Biochemist: The target is a LytTR family transcriptional regulator from Parabacteroides.

Target sequence: MNTKSESICHVKDGLFIRQKDFFRKYLYTDIQWIEVDGSYCEIHLMQGTKIIIIHSLTEMEQKLPSTIFVRIHRSYIVNMHKVDAFIGNILYVEKKQLPVSCPYSQQVSACFDILEETKSPFKYRKRKNKKDIPSTKEDNFHN

Starting binder: EEEFSEEEKEEYLEMMKDLVKNGVTIIFLDDDPKTVEDLLEEAEESEEVRRRLFRKVRKHRRLFRRLYRRWRRRQ

This is the structural model for those sequences.
């Protein structure tokens, strides 16, 4: 076995899927999320098109780079670089809302650089009751 | 396990053609992976390919009905 990037050129920007007599490349930058439904998966592409693959998904899932695609739900694998916003347990990819289930939430939250802890009741309780902290933008920072 | 009636075959052909016409690419990723569009085109000229297509569809019958129903609801 050789190392992936040190000994052999490895095309890392897309997945090749056989179609008829050829393998067609689908760029990871064109893939937004993948919905898994036991017997098939739906690959959702940037222009609202999708590819439905009928058969076992284990090989494909194992080939997807974990630096780009993260499973957030037993039914969803998401291109994390396409996430526009994050609210509670919901990821937004354009207009699509994708739920993060409990077993995956720590892994998913670790993917993002977050400027604040944000909107938590614990943050409001930790404001120290105004006893000695004058209001400044750093003293009471919110999202 | 029963073969499809001719009426059922026509229903599935209409479903598959509707999906293809609307830009949904469906791939059977088996020993010989092909898109549904390719299989439909080849089935028009080969009864063997036509039988193979319906064998694949019958194997995944619940899936085709579910995905089509979900797609129709979205339209």
């Amino acid at each position: 076995m050789n190392t992936k990037s040190e000994s052999i050129c490895h095309v890392k920007d897309g997945l090749f899927i056989r179609q008829k007599d050829f393998f067609r490349k689908y760029l990871y930058t064109d893939i937004q999320w993948i919905e898994v439904d036991g017997s098939y998966c739906e690959i959702h592409l940037m222009q609202g098109t999708k590819i439905i693959i009928i058969h076992s998904l284990t090989e494909m899932e194992q080939k997807l780079p974990s630096t780009i695609f993260v499973r957030i739900h037993r039914s969803y694998i998401v291109n994390m670089h396409k996430v526009d916003a994050f609210i509670g347990n919901i990821l937004y990819v354009e207009k699509k809302q994708l739920p993060v289930s409990c077993p995956y939430s720590q892994q998913v939250s670790a993917c993002f650089d977050i400027l604040e802890e944000t909107k938590s009741p614990f943050k409001y309780r930790k404001r120290k009751n105004k006893k000695d902290i004058p209001s400044t933008k750093e003293d009471n920072f919110h999202n | 396990e029963e073969e499809f009636s001719e009426e059922e075959k026509e229903e599935y052909l209409e479903m598959m053609k509707d999906l293809v016409k609307n830009g949904v690419t469906i791939i059977f990723l088996d020993d010989d992976p092909k898109t549904v569009e390719d299989l439909l085109e080849e089935a028009e000229e080969s009864e063997e390919v036509r039988r193979r297509l319906f064998r694949k569809v019958r194997k995944h019958r619940r899936l085709f009905r579910r995905l089509y129903r979900r797609w129709r609801r979205r339209q």

All structures and outcomes here are computed predictions, not experimental measurements.

What does L63→W, in the binder's fourth helix, do?

Structural biologist: The mutant is predicted to bind worse. L63 rests against target S39 and Y40, whereas with tryptophan the binder has no reliable placement. The large ring may not fit where leucine does. The starting design remains the incumbent, our best so far.

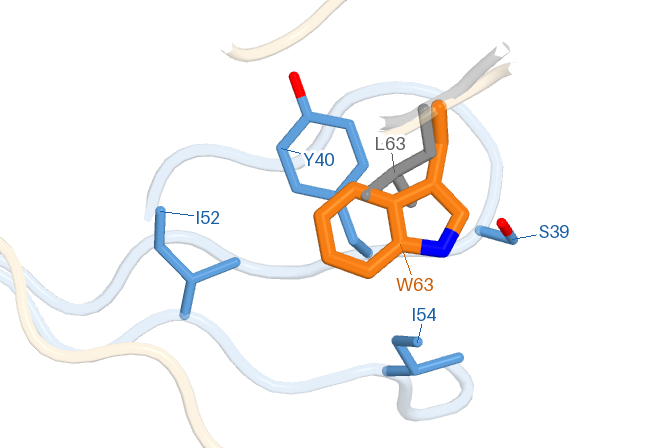
L63→W beside target S39, Y40, I52 and I54, with the old side chain gray, the new one orange and target residues blue. These views use one predicted model apiece and draw its polar contacts as dashes; the text goes by what most predictions agree on, which may be fewer bonds.

Biochemist: What about P33→I, in the loop after the binder's strand?

Structural biologist: It is predicted to bind better and becomes the incumbent. Both residues lie against target R18, but contacts shift elsewhere. Binder G23 gains a backbone hydrogen bond to target K50, and binder R66 trades a salt bridge with target D37 for a hydrogen bond to Y40. Meanwhile, binder T35 and L63 lose target Q19 and S39, respectively, and binder R70 approaches the like-charged K50. Removing proline's constraint may let the binder settle more favorably.

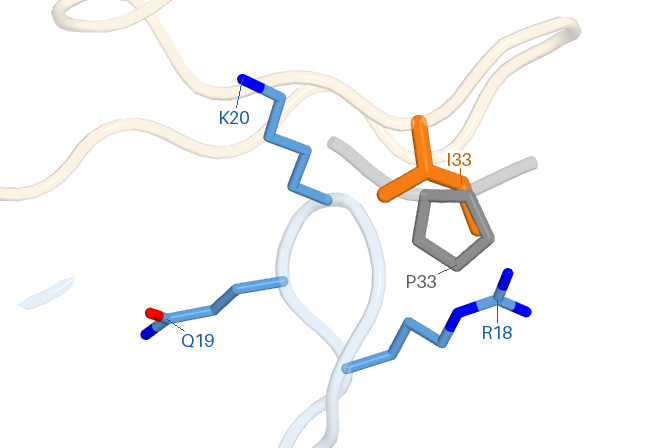
P33→I with target R18, Q19 and K20.

Biochemist: And L29→M, just past the strand?

Structural biologist: This mutant is also predicted to bind better, so M29 joins I33 in the incumbent. Methionine keeps leucine's contact with target I53 and backbone hydrogen bond to I54, though it loses L57. Binder T35 regains target Q19. A flexible, unbranched side chain may suit this hydrophobic patch.

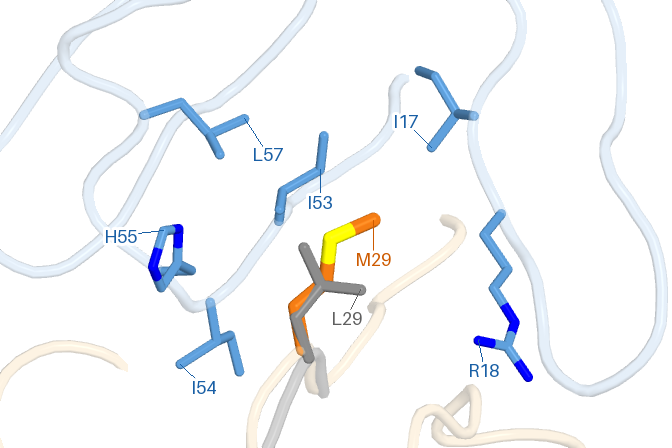
L29→M with target I53, I54, H55 and L57.

Biochemist: How does R74→S, near the binder's C terminus, fare?

Structural biologist: It is predicted to bind far worse. Neither residue contacts the target consistently. Binder L67 picks up target Y40, while binder G23 loses its backbone bond to target K50. That loss may contribute, but its link to position 74 is unclear.

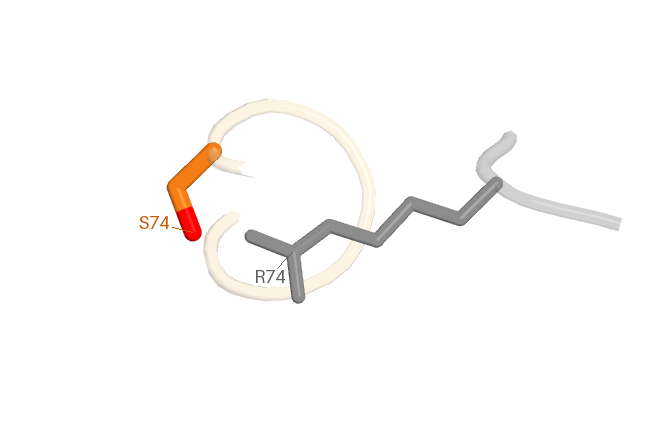
R74→S, with the earlier binder superimposed on the new pose.

Biochemist: What happens with Y12→F in the binder's first helix?

Structural biologist: The mutant is predicted to bind much worse and is set aside. Y12 has no lasting target contact, yet removing its hydroxyl leaves the binder's position uncertain. The contacts don't explain why.

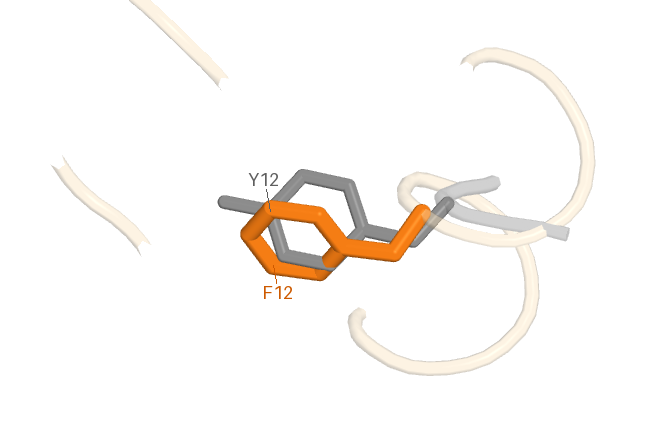
Y12→F, with the mutant overlaid on the earlier pose.

Biochemist: And D38→E in its second helix?

Structural biologist: That one is predicted to bind far worse. D38 only grazes target K20, and the glutamate mutant has no dependable docking arrangement. Since the charge is unchanged, the extra length may be the difficulty.

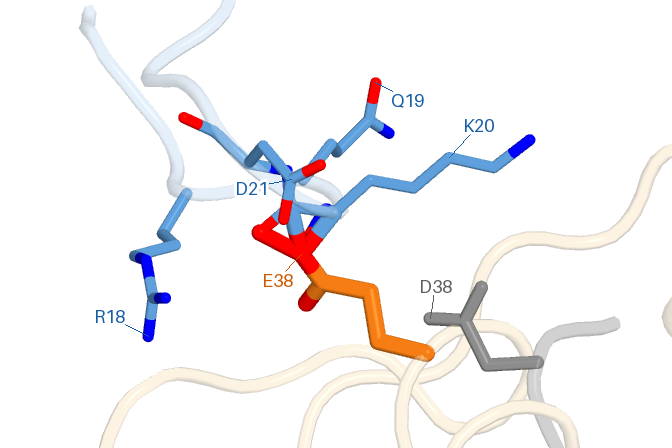
D38→E with target R18, Q19, K20 and D21.

Biochemist: What does K59→R do in the third helix?

Structural biologist: The binder is predicted to bind much worse. Both side chains are positive and neither steadily engages the target, so the contacts offer no explanation.

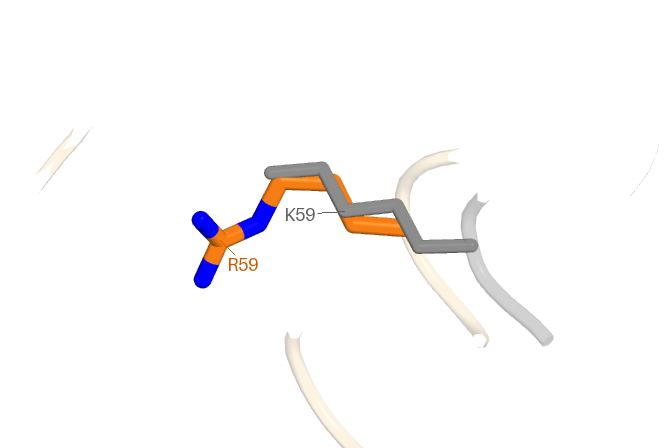
K59→R on the binder.

Biochemist: How about L67→V in the fourth helix?

Structural biologist: With valine, it is predicted to bind far worse. L67 sits against target I52, which the shorter valine scarcely reaches. Binder V24 also loses I52, and binder I27 loses target Q19. Leucine's reach probably helps hold this hydrophobic cluster together, and valine is generally less suited to helices.

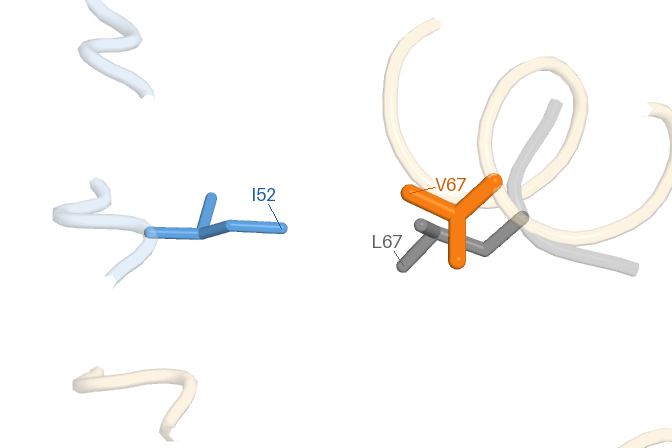
L67→V beside target I52.

Biochemist: What if V24→Q and I27→E enter the binder's strand together?

Structural biologist: The double mutant is predicted to bind far worse. In the incumbent, V24 contacts target K50 and I52, while I27 contacts target Q19 and I51 and pairs its backbone with I52 and I54. The mutant cannot be placed with confidence. Burying polar groups against isoleucines is probably costly, though neither mutation can be blamed individually.

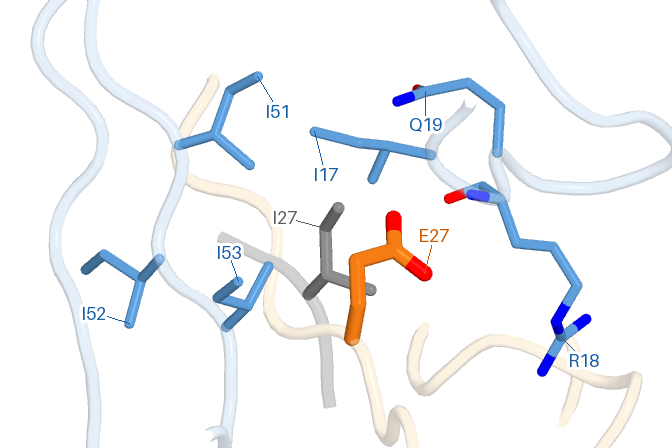
I27→E with target Q19, I51, I52 and I53.

Biochemist: And T25→Y, in the same strand?

Structural biologist: It is predicted to bind much worse. The backbone hydrogen bonds to target K50 and I52 survive, but threonine's packing against I51 disappears. A compact, beta-branched residue favors strands and may fit beside I51 where an aromatic ring is awkward.

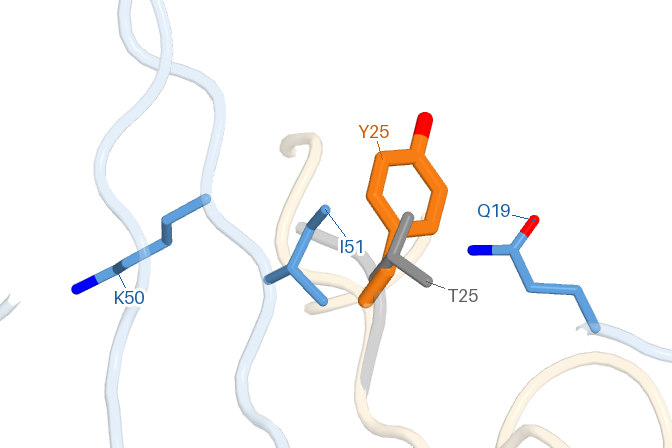
T25→Y with target Q19, K50 and I51.

Biochemist: What comes of R66→N with L67→F, in the fourth helix?

Structural biologist: Together they give a mutant predicted to bind far worse. In this incumbent, R66 forms salt bridges with target E35 and E42, and L67 meets target I52. No trustworthy pose emerges for the mutant. Asparagine removes a complementary charge and phenylalanine may crowd the cluster, but their effects aren't separated.

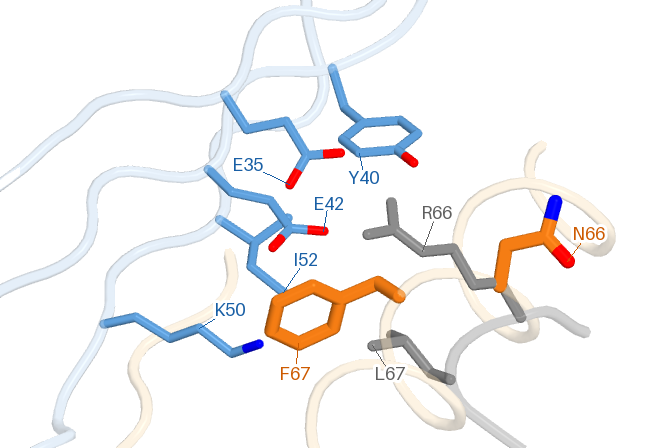
R66→N and L67→F overlaid on the earlier pose, with target E35, Y40, E42 and I52.

Biochemist: How does L40→A in the binder's second helix do?

Structural biologist: This mutant is predicted to bind worse. Neither residue has a steady target contact, but the salt bridge from binder E42 to target K20 is lost. Leucine may support the helix from within the binder, keeping that glutamate in position.

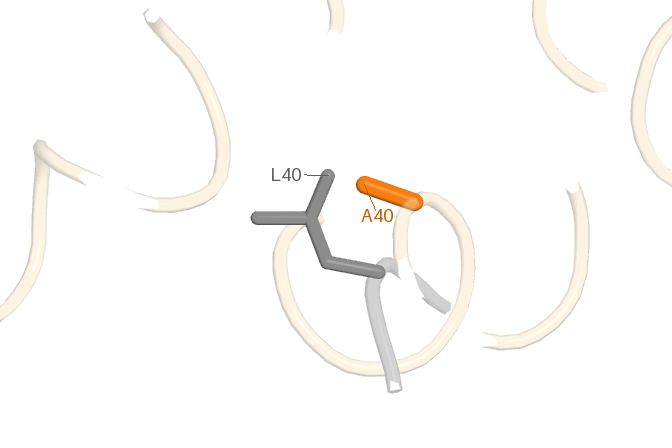
L40→A on the binder.

Biochemist: What about binder E42→D and R62→K, in the second and fourth helices?

Structural biologist: The pair is predicted to bind far worse. Binder E42 forms a salt bridge with target K20, and binder R62 with target D37; after the swaps, the complex has no reliable arrangement. Both charges are preserved, so reach or hydrogen-bond geometry may matter at one or both sites.

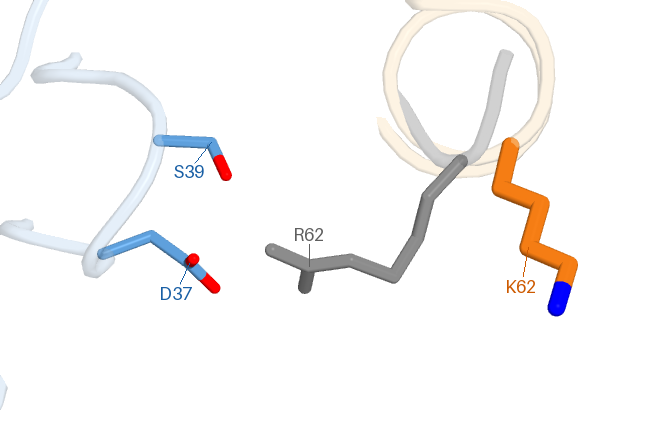
R62→K overlaid on the earlier pose, with target D37 and S39.

Biochemist: And Y12→F in the first helix, combined with K34→E in the loop after the strand?

Structural biologist: This mutant is predicted to bind better, and both mutations enter the incumbent. Neither position steadily touches the target before or after, and binder I27 loses target Q19, so contacts don't account for the gain. Y12→F alone does far worse in the same background, which points to K34→E as helpful, at least alongside F12. Glutamate may suit the neighborhood of the target's positive K20 better than lysine. Whether it would help alone is unknown.

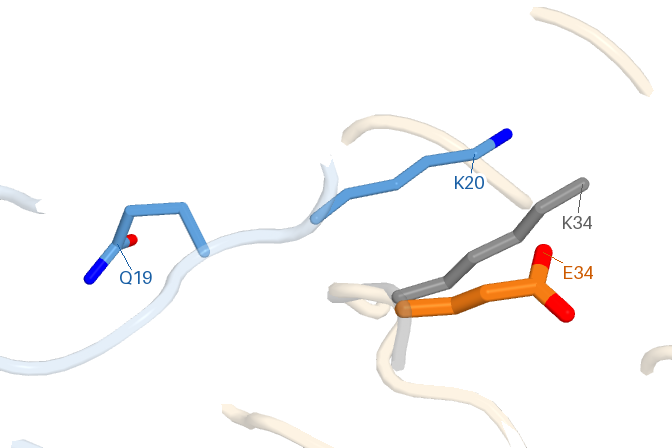
K34→E with target Q19 and K20.

Biochemist: What do T25→W in the strand and M29→Q just beyond it do?

Structural biologist: The resulting binder is predicted to bind far worse. W25 keeps target I51 and adds Q19, but retains only the I52 backbone pairing, losing K50. Q29 still lies against target I53 and H55, as M29 does in this incumbent, yet lacks its backbone hydrogen bonds to I54 and H55. Binder F64 also loses target I54. The strand pairing seems to fray at both ends, though the blame can't be divided.

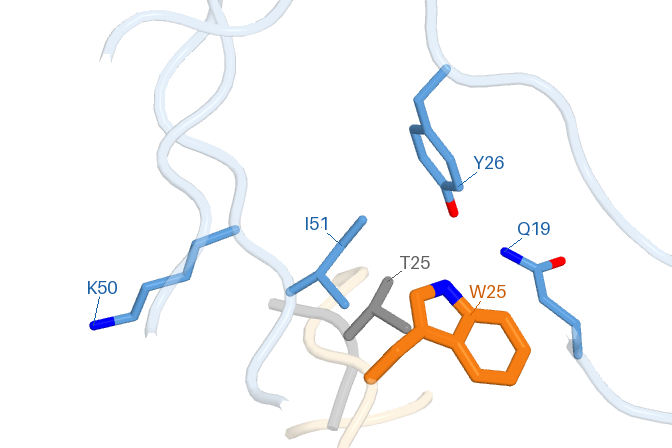
T25→W with target Q19, Y26, K50 and I51.

Biochemist: How about G23→W, in the loop leading into the strand?

Structural biologist: It is predicted to bind much worse. Tryptophan keeps glycine's backbone bond to target K50 and adds contact with T49, so the contacts alone don't explain it. The loop may need a backbone shape that glycine adopts most easily.

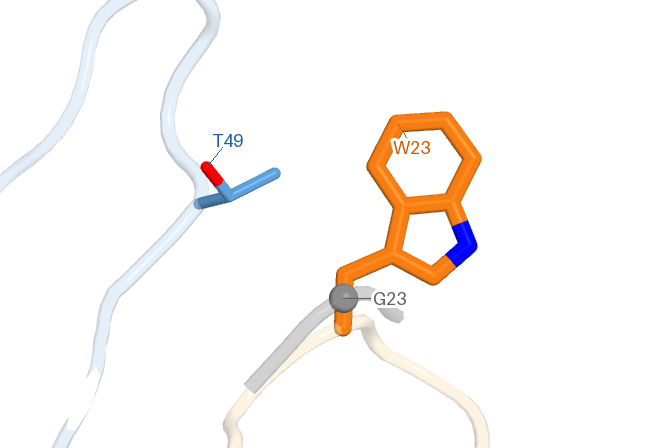
G23→W beside target T49.

Biochemist: And G23→Q at that position?

Structural biologist: This one is predicted to bind worse than the incumbent. Glutamine touches target T49 but loses the K50 backbone bond, while binder M29 gains target L57. Tryptophan keeps that bond and suffers more, so bulk or backbone strain fits both results better than the bond alone does.

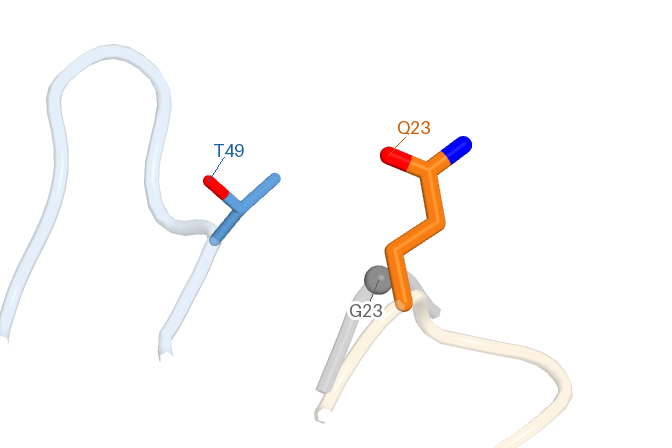
G23→Q beside target T49.

Biochemist: Which design comes out best overall?

Structural biologist: The incumbent carrying Y12→F, L29→M, P33→I and K34→E. It is predicted to bind far better than the start, and its interface is modelled with confidence.

Its sequence: EEEFSEEEKEEFLEMMKDLVKNGVTIIFMDDDIETVEDLLEEAEESEEVRRRLFRKVRKHRRLFRRLYRRWRRRQ

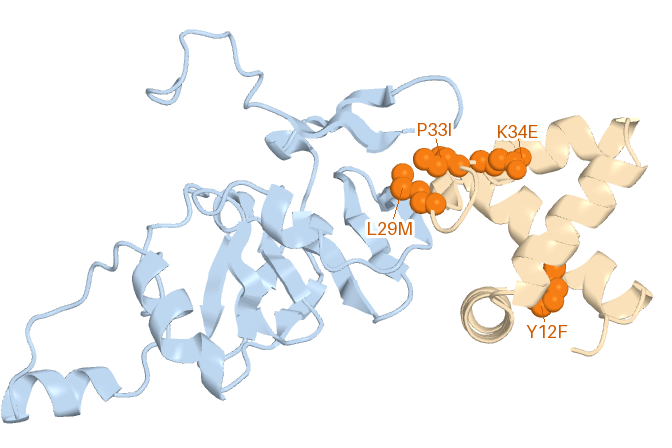
The final complex, with the target pale blue, the binder pale orange and side chains that differ from the start as orange spheres.

Biochemist: So what does this target want from a binder?

Structural biologist: The predictions favor a strand that pairs with target K50 through I54, using the backbones of binder G23, T25, I27 and M29. Hydrophobic binder residues V24, I26, F28, L63, F64 and L67 cover target I52 and I54. Among the residues compared, the binder does best with glycine at 23, compact threonine at 25, flexible methionine at 29 against target I53, isoleucine at 33 against target R18, and leucines at 63 and 67.

Around that core, they favor complementary charges: binder E42 facing target K20, binder R62 facing target D37, and binder R70 facing target E35 and E42, with binder R66 hydrogen-bonding to target Y40.

They disfavor bulky aromatics at binder positions 23, 25 and 63, a shorter side chain at 67, and polar replacements at 24 and 27 together. They also argue against assuming that charge-preserving swaps, or mutations away from the interface, are harmless.